Interviewer: Which surface does the binder cover? The target is a dinitrogenase iron-molybdenum cofactor biosynthesis domain-containing protein from Bacteroidia, and the binder is a 69-residue minibinder.

Target: MADKGFNIKVLVPTEDGFTISEQGIENAPYYLCYNISNRSYQLAEKHKAREIFNDKSENVTAINDIVIKLKIDFILCKTENNAVRCGFIKPQTNEINKMLNILIDMVDQKKELLFFNQ

Starting binder: DEELIRRVLEAAKNARNEFIAVLDIYLRLEYAMLEEMKRSPPGERERIEKEYDRIFKEAVKRLKEMRAQ

Structure prediction before any mutation:
């Protein structure tokens, strides 16, 4: 783990690339992977549902495979799913950019406490 | 609240490392604290903050004990 900097990977289900999906995690047409580091975020990957889902397994299993492969730390979603091995963050707003900035502020506010307890 | 501590510890076990686990716990407790403040009189905010700070510290303590095994 990089102790001097934060690298948090967040998966965002979305219908339009700008708002967080209100559907279950397996029902969005797009999935955006953001890297959060320091006081900024960057879109690292963009996946279409057709690129990640297949007929041989449930969509939730495919989401979990991406979570493992990309080392996703959190998914932005109102509902949790125990089949997916990462954290879940309930959005405070449906706007992706606003929610990512809220998350950055929350992490930045507590980063000294988080590092001090090492 | 013992049940709340148990729930956030269970959720945090999916975290890749201790930093992410502590962050997950913090984010969940912050959400719960804000929800309790919404249903409480304004004069209760300081008490609720102190309650959730205690819960957070206890949850992190238990997390570190669990991960040391």
């Amino acid at each position: 783990m990089a102790d001097k900097g934060f690298n948090i990977k967040v998966l965002v289900p979305t219908e339009d690339g700008f708002t967080i999906s209100e559907q279950g995690i397996e029902n969005a047409p797009y999935y955006l992977c953001y890297n959060i580091s320091n006081r900024s975020y960057q879109l690292a990957e963009k996946h279409k549902a057709r690129e990640i889902f297949n007929d041989k397994s449930e969509n939730v299993t495919a989401i979990n495979d991406i979570v493992i492969k990309l080392k996703i730390d959190f998914i932005l979603c109102k509902t949790e799913n125990n089949a997916v091995r990462c954290g879940f963050i309930k959005p405070q707003t449906n706007e992706i950019n606003k929610m990512l900035n809220i998350l950055i502020d929350m992490v930045d506010q507590k980063k000294e406490l988080l590092f001090f307890n090492q | 609240d013992e049940e709340l501590i148990r729930r956030v510890l269970e959720a945090a076990k999916n975290a890749r490392n201790e930093f992410i686990a502590v962050l997950d716990i913090y984010l969940r407790l912050e959400y719960a604290m804000l929800e309790e403040m919404k249903r409480s009189p304004p004069g209760e905010r300081e008490r609720i903050e102190k309650e959730y700070d205690r819960i957070f510290k206890e949850a992190v303590k238990r997390l570190k004990e669990m991960r040391a095994q």

Designer: It covers a largely hydrophobic patch formed by target strand residues I8, F74 and I89 and the helix running through L103 to L114, with charged residues around the rim. The binder's second helix supplies most contacts. Every structure here, like every verdict on binding, comes from computation rather than measurement.

Interviewer: What happens in round one, with F19L/Y26K/K64N?

Designer: Binder F19 rests against target F6, I8 and L114, Y26 against M106 and K110, and K64 hydrogen-bonds to the backbone of N117. Predicted affinity is far lower. No reliable bound arrangement emerges. Removing two aromatic rings from the patch may be responsible, but the three mutations can't be separated.

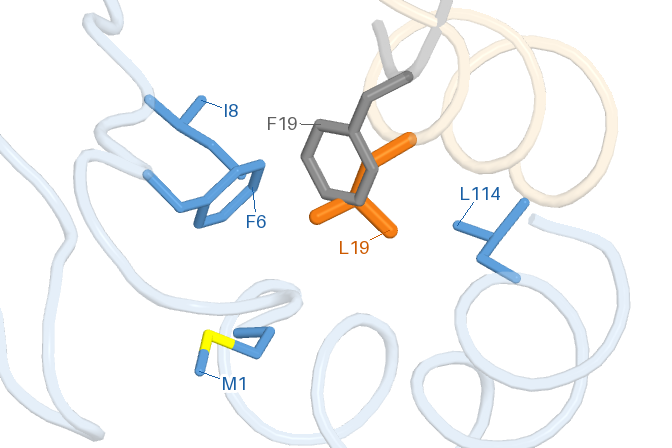
F19L beside target M1, F6, I8 and L114, with the old side chain in gray, the new in orange and target residues in blue. Throughout, dashed lines are the polar contacts of just the one model drawn; only those that persist from model to model count as bonds in the text.

Interviewer: And A11G/N14H in round two?

Designer: Binder A11, in the first helix, has no stable contact, while N14, in the following loop, lies against target R85 and C86. The pair is expected to enhance affinity and becomes the incumbent. G11 grazes target G87, and H14 keeps the same partners. Its ring may cover them better, though either mutation could contribute.

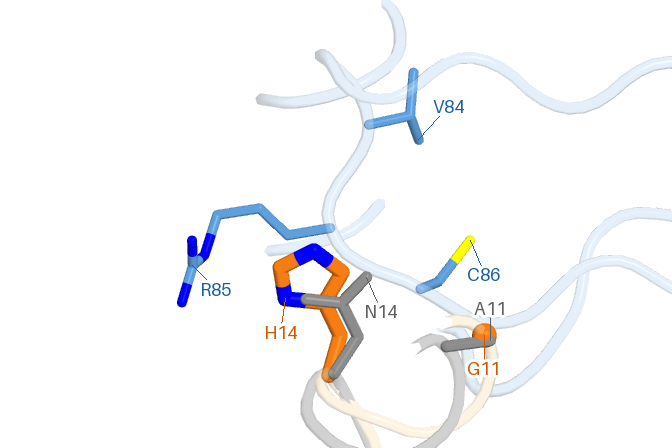
N14H and A11G, with target V84, R85 and C86.

Interviewer: Round three is D24S.

Designer: Binder D24, in the second helix, leans on target F74. The result is a predicted loss, so the incumbent stays. Serine still meets F74, and binder R28 gains a hydrogen bond to the backbone of target F88. The contacts don't explain the drop.

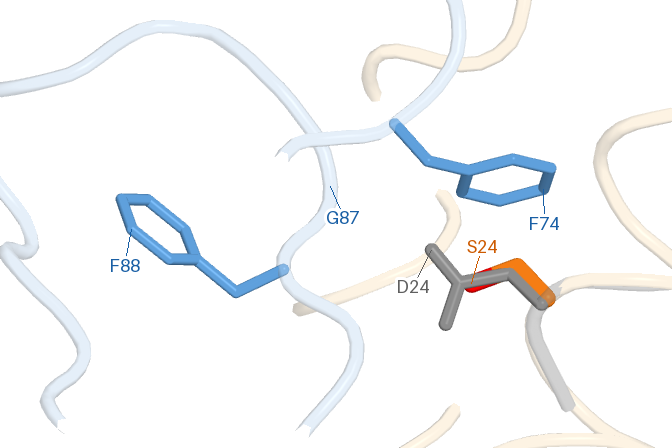
D24S near target F74, G87 and F88.

Interviewer: What about L27F in round four?

Designer: Binder L27 sits mid-patch, among target F74, I89, L103 and M106. Predicted affinity is higher, and F27 is carried forward. It touches the same four residues, so the larger ring probably fills that hydrophobic hollow more completely. Elsewhere, binder F56 reaches target K110, while binder L23 loses F74.

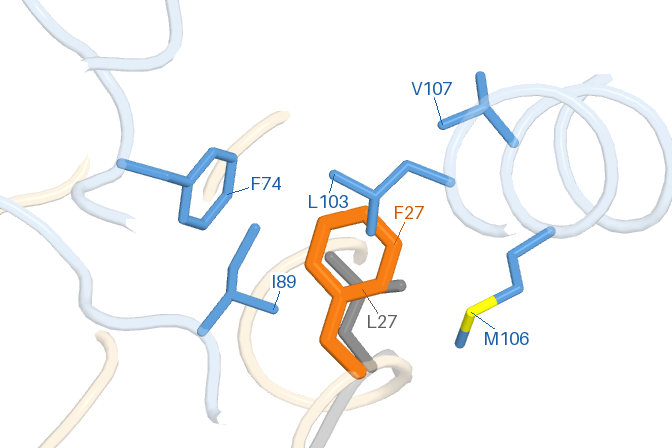
L27F among target F74, I89, L103, M106 and V107.

Interviewer: Round five brings K64R alone.

Designer: In this incumbent, K64 on the binder's third helix has no lasting contact. Predicted affinity is about the same, and lysine stays. Arginine only skims target L113 and N117, probably too lightly to matter.

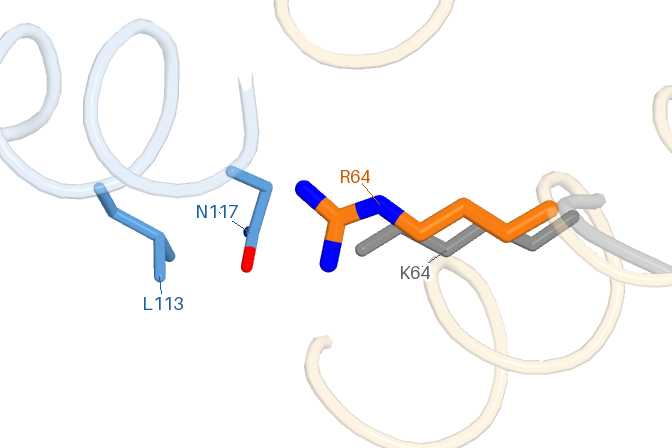
K64R with target L113 and N117.

Interviewer: How does D24S fare in round six, alongside F27?

Designer: Binder D24 still lies against target F74. This time predicted affinity is essentially unchanged, and the mutation isn't kept. Serine preserves the contact, suggesting that it doesn't require a carboxylate.

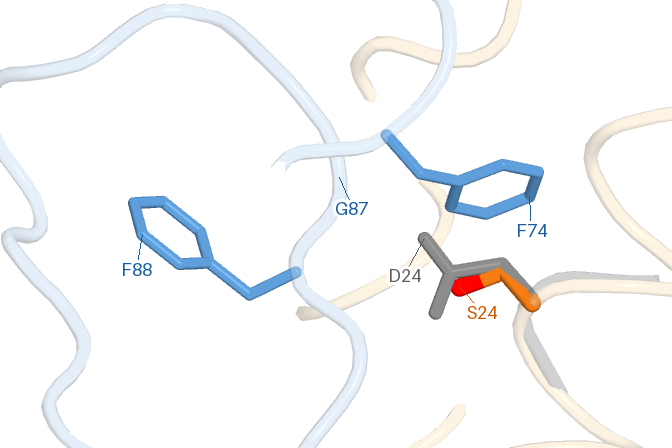
D24S with target F74, G87 and F88.

Interviewer: Round seven combines E30S/K57F/K64R.

Designer: Binder E30 touches target M106, while K57 and K64, both in the third helix, have no consistent partners. Together they give a predicted gain, and all three enter the incumbent. S30 only brushes M106, F57 makes no stable contact, and R64 settles against target F116. Binder I20 also picks up target I8. Taking a charge away from the methionine might help, but no single mutation earns the credit, and K64R alone was neutral.

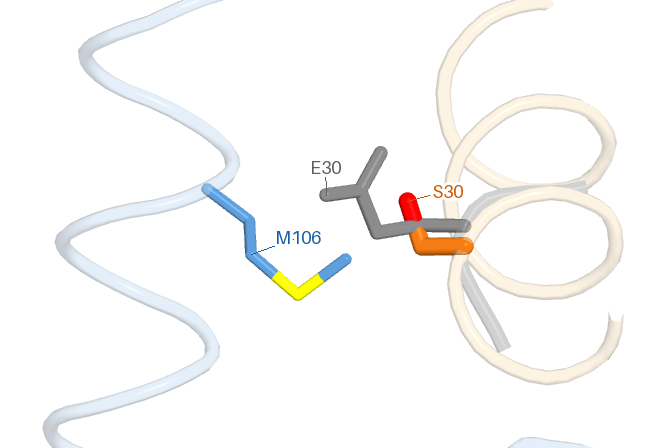
E30S beside target M106.

Interviewer: What does E18Y do in round eight?

Designer: Binder E18, early in the second helix, contacts target F116. Affinity is expected to hold roughly steady, so glutamate remains. The tyrosine just brushes target N117 and Q118, and binder R64 loses F116. This edge of the site seems to offer the ring little burial.

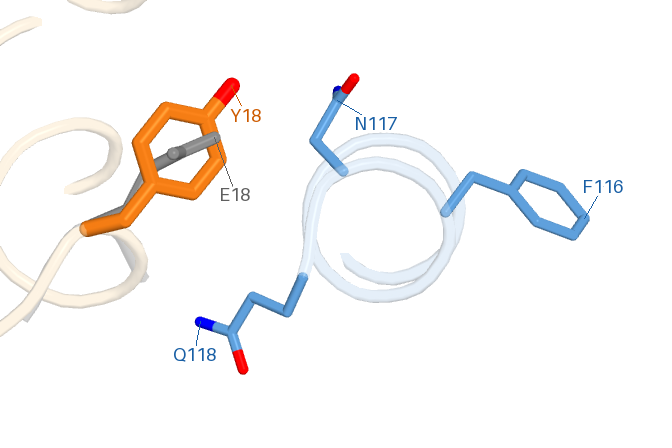
E18Y with target F116, N117 and Q118.

Interviewer: Round nine makes the reversion H14N.

Designer: Binder H14 lies along target R85 and C86. Reverting it is expected to reduce affinity, so histidine stays. Asparagine keeps both partners, but binder F19 loses target I8 and L114, and binder R16 loses a hydrogen bond to the backbone of N7. New polar links, from binder Y26 to the M106 backbone and binder D53 to K110, apparently don't compensate. Histidine may help seat the whole binder.

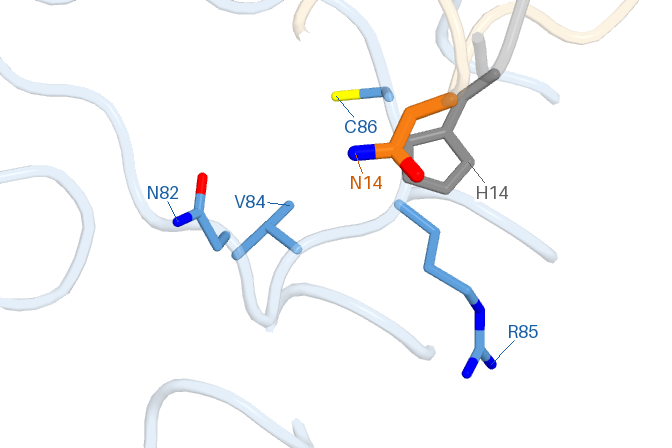
H14N near target N82, V84, R85 and C86.

Interviewer: And H14Q/E18F/Y31E in round ten?

Designer: Binder H14 meets target R85 and C86, E18 meets F116, and Y31, further along the second helix, meets K90. The predicted loss is large. Q14 keeps only a faint touch on R85, F18 lies against N117 and Q118, and binder R64 loses F116. E31 forms a salt bridge with K90, which doesn't rescue the set. Losing histidine plausibly contributes, given the previous round, but the other two may share the cost.

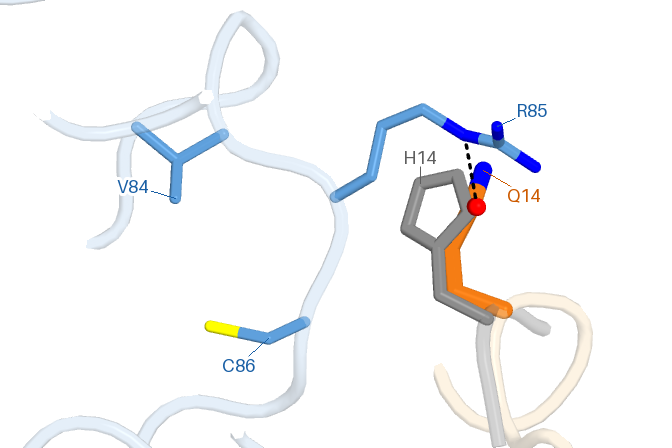
H14Q with target V84, R85 and C86.

Interviewer: Round eleven introduces F19W/V22Y.

Designer: Binder F19 nestles among target F6, I8 and L114, and nearby V22 currently has no steady partner. Predicted affinity is lower, and the incumbent stands. Both new rings touch L114, but W19 lacks the contacts with F6 and I8. Tryptophan may be too bulky there, or the tyrosine may crowd it.

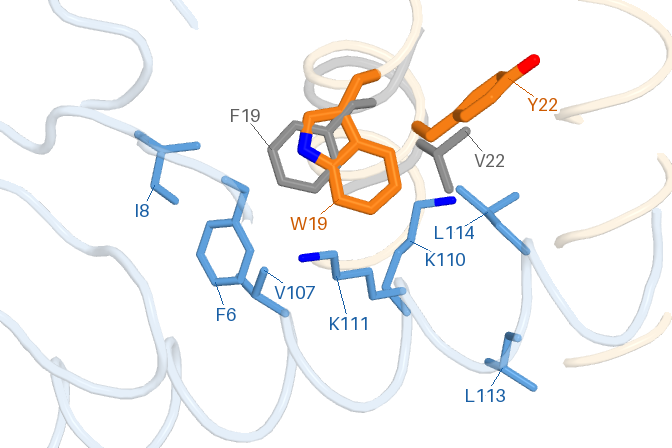
F19W and V22Y amid target F6, I8, V107, K110, K111, L113 and L114.

Interviewer: What follows from R16V in round twelve?

Designer: From the binder's loop, R16 forms a salt bridge with target D73 and a hydrogen bond to the backbone of N7. Valine brings a predicted loss. It can make neither bond and hardly reaches D73. Binder F19, I20 and L23 all lose target I8, although binder Y26 and D53 gain contacts on the target helix. Arginine probably anchors this end and holds the hydrophobic residues in place.

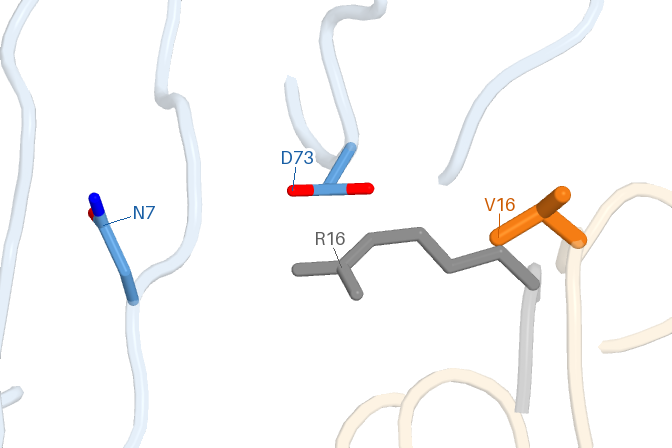
R16V with target N7 and D73.

Interviewer: Round thirteen is H14F/R28E/F56Y.

Designer: Binder H14 rests on target R85 and C86, R28 forms a salt bridge with E80, and F56, in the third helix, touches L113. The combination is expected to reduce affinity. F14 keeps its partners, Y56 shifts to K110, and binder R64 loses F116. E28 pairs with K90 but puts a negative charge beside E80. That repulsion is a plausible cause, though it isn't isolated.

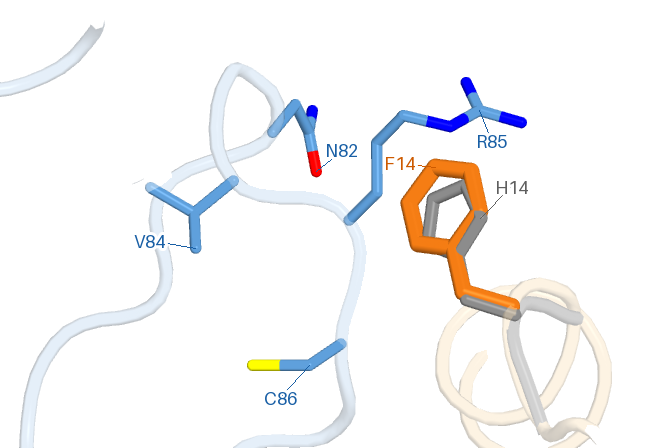
H14F beside target N82, V84, R85 and C86.

Interviewer: Round fourteen applies D24S to the current incumbent.

Designer: Binder D24 again contacts target F74. There is no appreciable predicted change, and aspartate stays. Serine holds the same contact, so the earlier loss may have depended on the surrounding sequence.

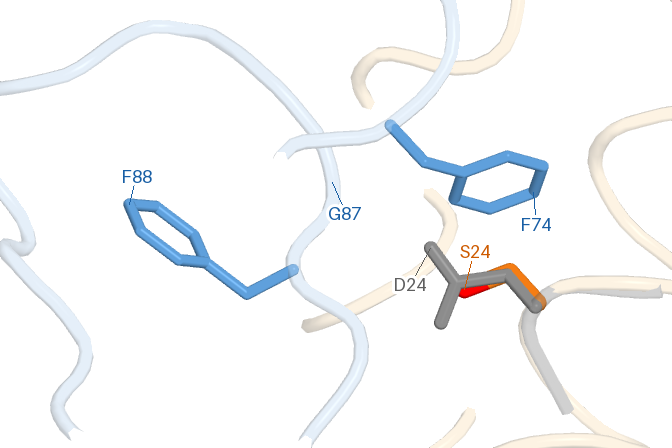
D24S alongside target F74, G87 and F88.

Interviewer: What about D24Y/Y26E/F56Y in round fifteen?

Designer: Binder D24 touches target F74, and F56 touches L113. Y26 lies across M106 and K110 and hydrogen-bonds to Q109. Predicted affinity falls sharply. Y24 spreads over F74, G87, F88 and I89, hydrogen-bonding to the F88 backbone. E26 forms a salt bridge with K110, and Y56 hydrogen-bonds to that lysine too. However, binder F19 and L23 lose I8 as they gain contacts on the target helix, and F27 loses F74. The new rim contacts may come at the cost of displacing the core.

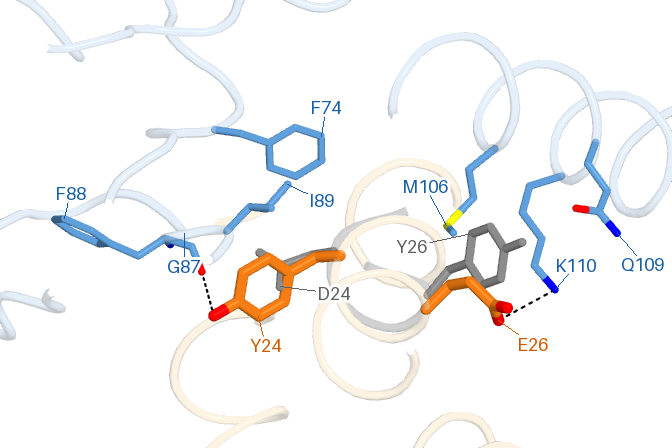
D24Y and Y26E with target F74, G87, F88, I89, M106, Q109 and K110.

Interviewer: And the reversion F27L in round sixteen?

Designer: Binder F27 occupies the hollow between target F74, I89, L103 and M106. Predicted affinity is lower with leucine, so phenylalanine stays. Leucine reaches the same residues, but binder I20 loses target I8 and binder Y26 loses its hydrogen bond to Q109. As in round four, the fuller side chain seems to fit better.

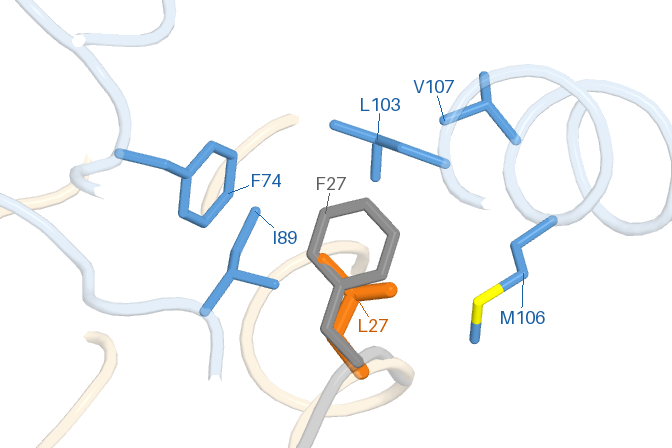
F27L among target F74, I89, L103, M106 and V107.

Interviewer: Which design comes out best overall?

Designer: The round seven incumbent, carrying A11G/N14H/L27F/E30S/K57F/K64R. Its predicted affinity is far higher than the starting design's, and its interface is modelled with confidence.

Final binder: DEELIRRVLEGAKHARNEFIAVLDIYFRLSYAMLEEMKRSPPGERERIEKEYDRIFFEAVKRLREMRAQ

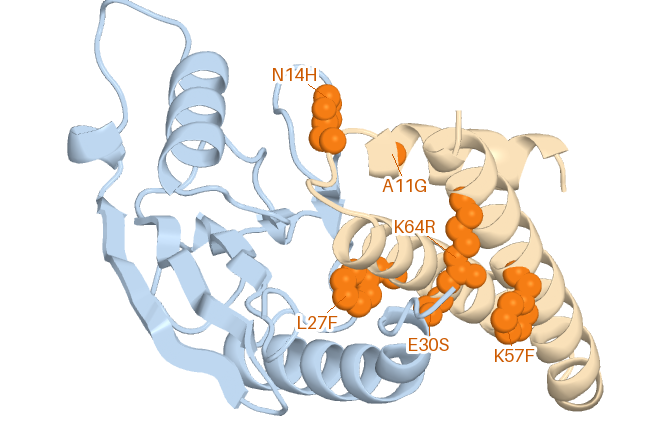
The final complex, with the target pale blue, the binder pale orange and side chains that differ from the start as orange spheres.

Interviewer: So what does this target want from a binder?

Designer: The predictions favor a hydrophobic helix face held by polar anchors. Binder position 27 prefers phenylalanine to leucine, against target F74, I89, L103 and M106. Binder F19, I20 and L23 gather around target I8, and Y26 covers M106 and K110. In the binder's loop, histidine is favored at 14, beside target R85 and C86, and arginine at 16, paired with target D73. Binder R28 complements target E80, while positions 18 and 64 tolerate some variation.

The predictions argue against shrinking 27 or removing the arginine at 16. With less certainty, since these came in combinations, they also disfavor resizing 19, replacing the ring at 26 with a charge, and placing an acid near target E80. Extra salt bridges at the rim are no reason to expect a gain if the hydrophobic core loses contact.